# A two-helix binder against a DUF7674 domain

The site on this DUF7674 domain-containing protein from Sphingobacterium nematocida poses a mixed chemical problem. Its helices expose nonpolar leucine, isoleucine and methionine side chains right beside lysines and arginines. A binder has to cover the former while leaving the latter either solvated or suitably paired.

Target sequence: MGTVKMETKIKNTLMQWIPGIQPASEDESDYDLLRRLACSCMDRIHIGTDEDLQWVEDIGKVVNLLYQSGNRYTKNAIENEFLSELIREECPASLKLHMALLPRELRKEYLKVILEN

Starting minibinder: PSAADRELFRLLKRFLRREFERRMAEGAANGGDSDEVEDEAMEVVMELALRVLALLEEAAEEEQ

Residues numbered up to 64 here belong to the binder, and those from 87 upward to the target. Binder helix 1 runs from the target's E90–P92 segment to its C-terminal I114, L115 and N117. Helix 2 passes K112, K108, M99 and K96 of the target.

All structures are computer predictions, and each effect comes from comparing predicted interfaces rather than from an experiment. Every mutant is built on, and compared with, the best design so far, initially the starting sequence.

## The target's C-terminus and lysines

R17P + E38Q is predicted to diminish binding sharply. R17 originally lies against target L115 and hydrogen-bonds to its backbone, while E38 forms a salt bridge with K112. The mutant has no reliable docked structure. Proline cannot donate that hydrogen bond and tends to break helices, and glutamine removes the charge, so either edit may contribute.

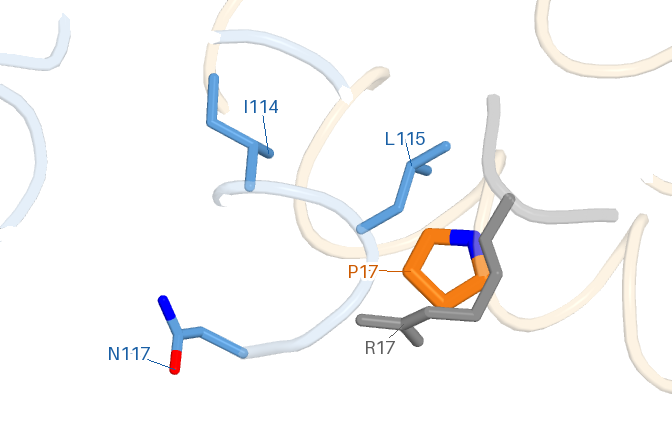
R17P near target I114, L115 and N117, with the old side chain gray, the new one orange and target residues blue. In every panel, a dashed line is a polar contact in that particular model; only those that persist from model to model count as bonds in the text.

D5K + E43Y + V45L also diminishes predicted binding, though less severely. Y43 rests against target R104 and K108 but cannot keep the salt bridge of E43, a plausible cost even though D39 now pairs with K108. K5 loosens the contact with C91, L45 stays as peripheral as valine, and F20 comes away from L115.

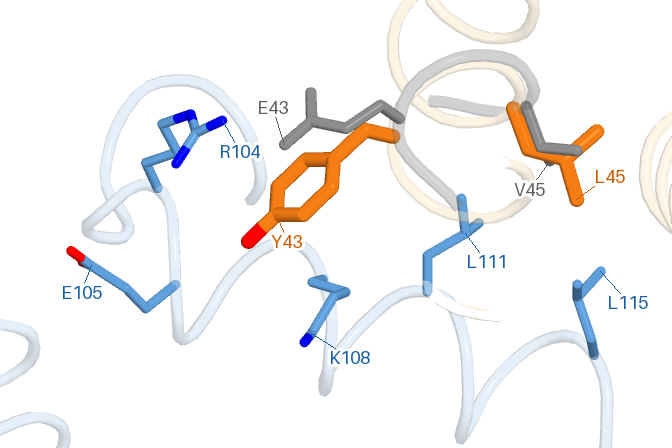
E43Y and V45L with target R104, E105, K108, L111 and L115.

For D39N + E43K + E57L, the prediction is again weaker binding. N39 gains a hydrogen bond to target K108, but K43 has no stable partner, and L57 lies against A93 and K96 where glutamate made a salt bridge with K96. Removing acids and adding a lysine probably suits this positively charged surface poorly.

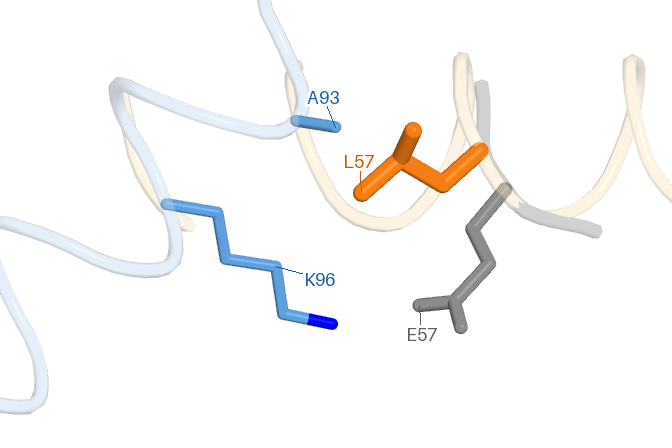
E57L beside target A93 and K96.

## The nonpolar patches and their edges

F9H + M46F is predicted to diminish binding. F9 spans target E90, C91, P92 and L95, whereas the smaller, more polar histidine retains only E90 and C91. F46 keeps methionine's contacts with M99, R107 and L111 but drops K108. Poorer coverage of nonpolar surface may be responsible, despite a new contact between binder L8 and P92.

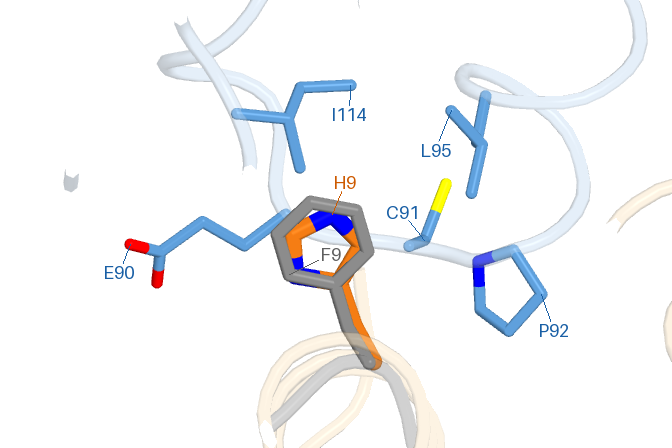
F9H among target E90, C91, P92, L95 and I114.

With L16I + D39L + M46I, predicted binding falls steeply. No dependable complex emerges, so only the old contacts can be read: M46 reaches target M99, R107, K108 and L111, while L16 and D39 are marginal. Isoleucine branches close to the backbone and may fit these helical positions badly, and L39 offers K108 no polar partner.

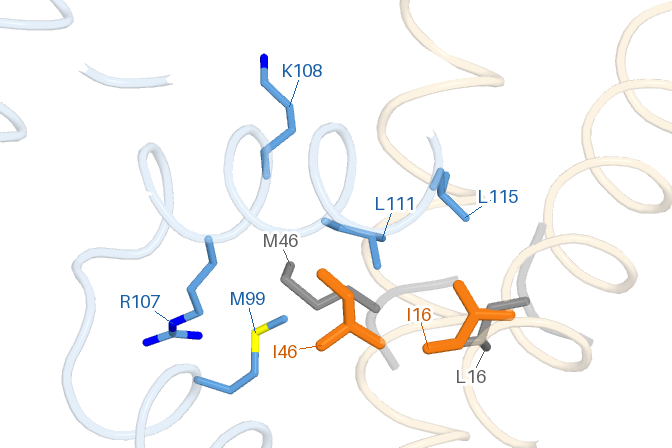
M46I and L16I with target M99, R107, K108, L111 and L115.

R6K + L16F + E38D leaves predicted binding about the same. The shorter D38 still forms the salt bridge with target K112, suggesting that charge matters more than length here. K6 and F16 only graze the target, like the residues they replace. Added contacts from binder L8, F9 and L12 bring no clear benefit, and the starting design is retained.

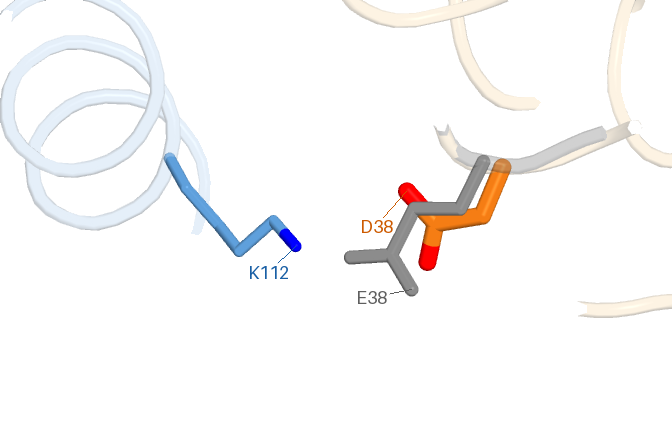
E38D next to target K112.

## The target's terminal backbone and the E90 loop

K13E + R17E + L50K is predicted to diminish binding greatly. In the starting design, K13 and R17 hydrogen-bond to the backbone of target N117 and L115, and L50 covers M99. The mutant cannot be placed with confidence. Glutamates cannot serve as those donors and may be repelled by the target's terminal carboxylate, while K50 puts a charge at a nonpolar contact.

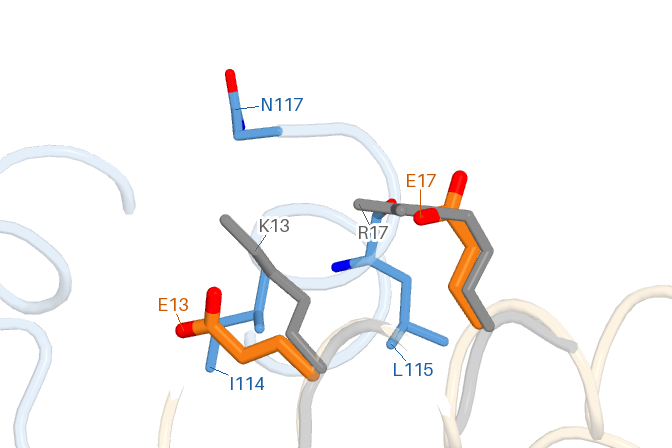
K13E and R17E near target I114, L115 and N117, with the mutant laid onto the earlier design's pose.

K13S + E38Q lowers predicted binding. Serine appears too short to replace K13, losing the bond to target N117 and only brushing I114. Q38 gives up the salt bridge with K112. Because this mutant still docks with E38Q, the more severe result of R17P + E38Q probably owes much to the proline.

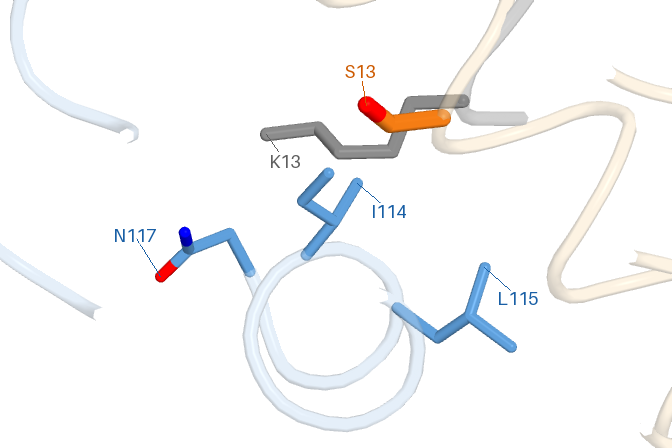
K13S near target I114, L115 and N117.

P1A + R6Q + D39Y is expected to diminish binding as well. Alanine loosens the contacts that the proline ring makes with target E89 and C91. Q6 remains at the fringe of E90, now without a complementary charge, and Y39 gains a hydrogen bond to K108. The looser N-terminus or the lost charges could explain the decline.

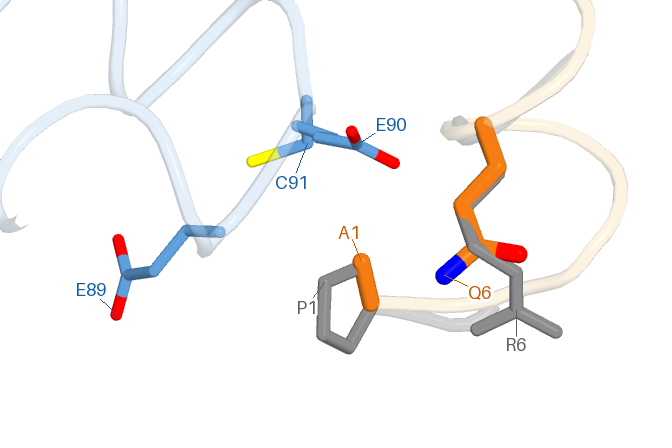
P1A and R6Q beside target E89, E90 and C91.

## The aromatic contacts and the middle of helix 2

F9Y + E43D is predicted to boost binding, and the mutant becomes the best design so far. Y9 keeps the ring's contacts with target E90, C91, P92 and L95. D43 forms salt bridges with both R104 and K108, where glutamate reached only K108. Binder D39 also pairs with K108, and L56 meets P92. The richer charge network is a plausible cause, although the two edits are not separated.

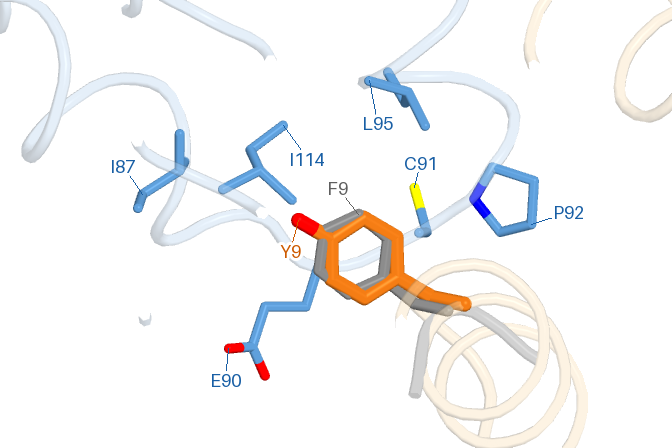
F9Y among target I87, E90, C91, P92, L95 and I114.

On this new background, R17K + R23L + M42L has little effect on predicted binding and is not kept. K17 loses the backbone bond to target L115, and position 23 stays out of contact. L42 touches K108 and K112, where methionine covered L111, K112 and L115. Binder V45 takes up L111 as M46 leaves L111 and M99, so the shifts may roughly cancel.

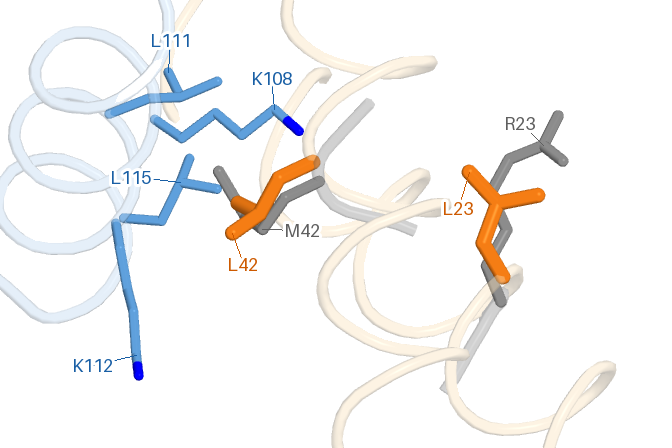
M42L and R23L, with target K108, L111, K112 and L115 drawn.

Predicted binding is essentially unchanged by R6M + F20Y + L56I, which is also set aside. Y20 lies on target L115 as phenylalanine does, and I56 preserves the contact with P92. M6 gives up the salt bridge that R6 makes with E90 in the best design so far, suggesting that this pair is dispensable.

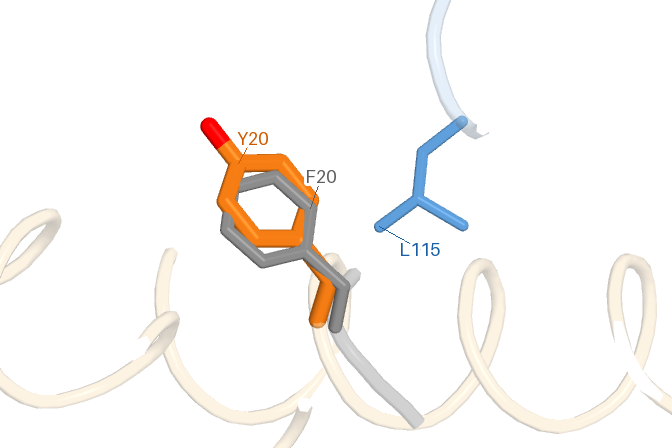
F20Y against target L115.

D5S + Y9F + L16I is predicted to diminish binding substantially. The local contacts do not explain this: S5 is as marginal as D5, F9 adds target I114, and I16 moves onto L115. Elsewhere, binder F20 loses L115 and L56 loses P92, hinting at a shift in helix packing. Both mutants carrying L16I fare very poorly, but neither isolates it.

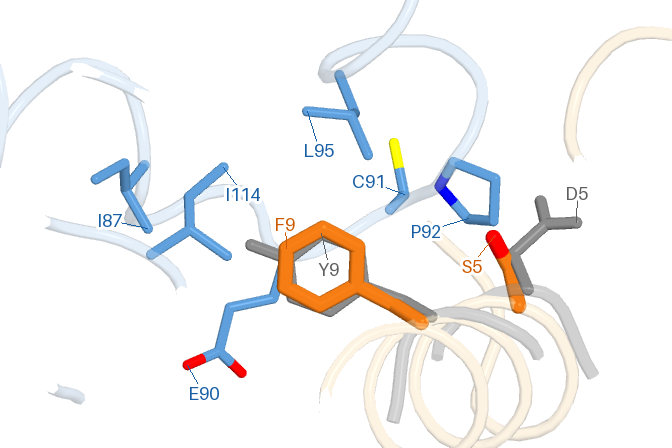
Y9F and D5S with target I87, E90, C91, P92, L95 and I114.

A large loss of predicted binding also follows E38S + M42D + V45L. S38 no longer reaches target K112. D42 takes over that salt bridge but abandons L111 and L115, which L45 now contacts. Binder D39 and D43 both lose their pairing with K108, and L50 leaves M99. A charge at the nonpolar position 42 may disturb the seating of the whole helix.

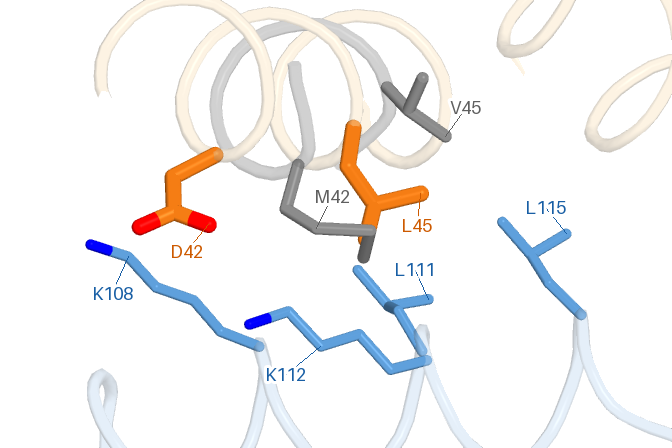
M42D and V45L with target K108, L111, K112 and L115.

## Around target L115 and K108

R17K + D39N + E47V makes no appreciable difference to predicted binding and is not adopted. K17 here keeps the hydrogen bond to the backbone of target L115, though not arginine's close packing. N39 replaces the salt bridge to K108 with a hydrogen bond, and position 47 remains off the interface. A neutral partner for K108 seems sufficient while D43 is present.

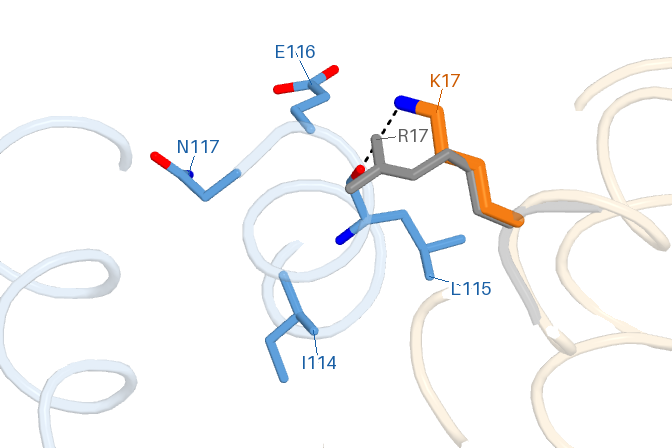
R17K near target I114, L115, E116 and N117.

R17K + D39S is likewise neutral for predicted binding, so the best design so far stands. Serine hydrogen-bonds to target K108 in place of the salt bridge, K17 only skims L115, and binder M46 loses M99. Lysine appears tolerable at position 17 even without a consistent backbone bond, perhaps because it preserves the positive charge.

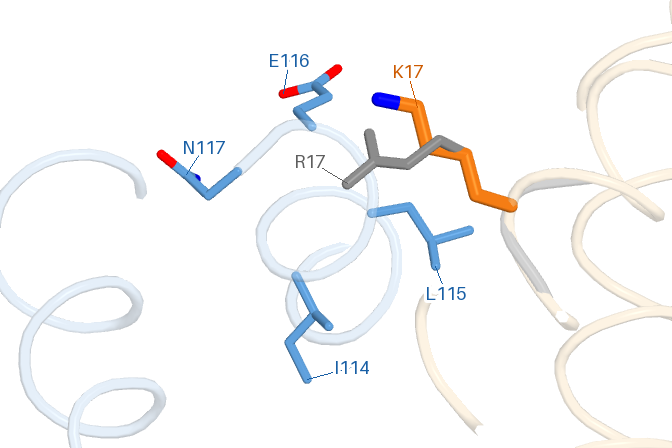
R17K alongside target I114, L115, E116 and N117.

L8T + D39S + M42L is predicted to boost binding, and all three edits are carried forward. T8 sits against target P92, which leucine only grazed, and S39 hydrogen-bonds to K108 in place of a salt bridge. L42 covers K108, L111 and K112, giving up L115. Binder V45 gains L111, while M46 loses M99 and L111, and L56 loses P92. D39S and M42L each appeared in neutral mutants, but always with R17K, so the gain cannot be assigned to L8T alone.

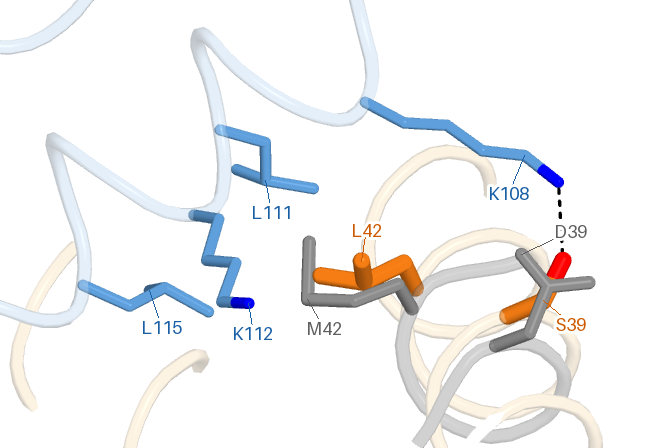
M42L and D39S with target K108, L111, K112 and L115.

Adding R17K + M46L leaves predicted binding level, and neither edit is retained. L46 regains target M99 and L111, keeps R107 and drops K108, while K17 loses its hold on L115. The gain and loss may offset each other, or both substitutions may simply be tolerated.

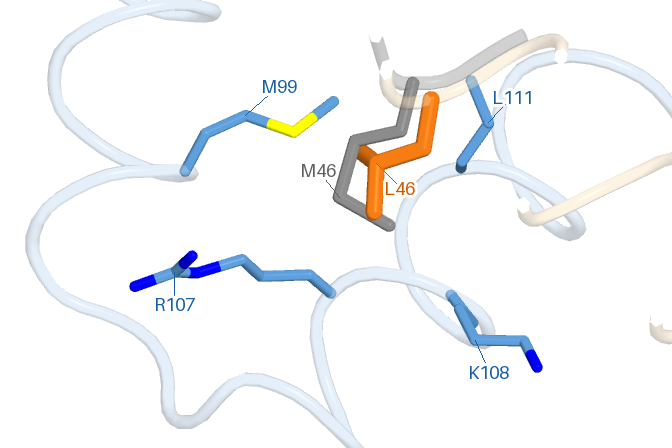
M46L among target M99, R107, K108 and L111.

## The whole interface

The best design overall carries L8T + F9Y + D39S + M42L + E43D. Its interface is modelled with confidence, and it is predicted to bind far better than the starting design.

Final sequence: PSAADRETYRLLKRFLRREFERRMAEGAANGGDSDEVESEALDVVMELALRVLALLEEAAEEEQ

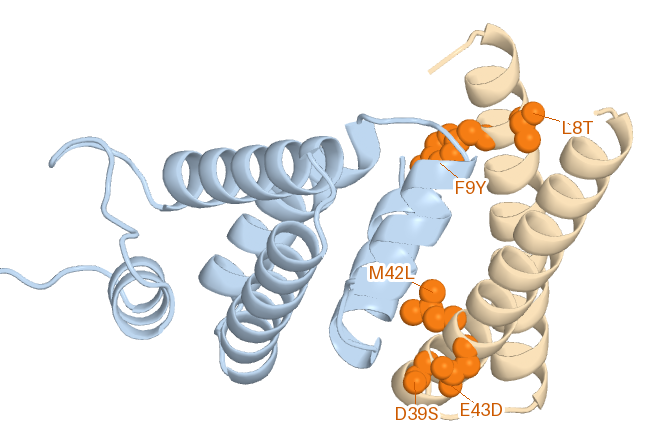
The final complex, with the target pale blue, the binder pale orange and side chains that differ from the start as orange spheres.

Since every mutant combines edits, preferences at single positions remain inferences. On helix 1, the predictions favor a large aromatic at position 9, tyrosine in the best design, over target C91 and L95, with T8 against P92 and P1 against C91. They favor long, positively charged donors at 13 and 17 for the target's C-terminal backbone, and an aromatic at 20 on L115.

On helix 2, they favor nonpolar residues along the center: leucine or methionine at 42 and 46, with V45, L50 and L53 covering target L111, M99 and L95. Acids belong at the margins, at 38 for K112, 43 for R104 and K108, and 57 for K96. Aspartate is the choice at 43, while a small neutral hydrogen-bonding residue suffices at 39.

The predictions argue against proline at 17, charge reversal at 13, 17 or 43, removal of the acid at 38, and charges at 42 or 50. Histidine at 9, isoleucine at 16 or 46 and leucine at 45 also occur only in mutants predicted to bind more weakly.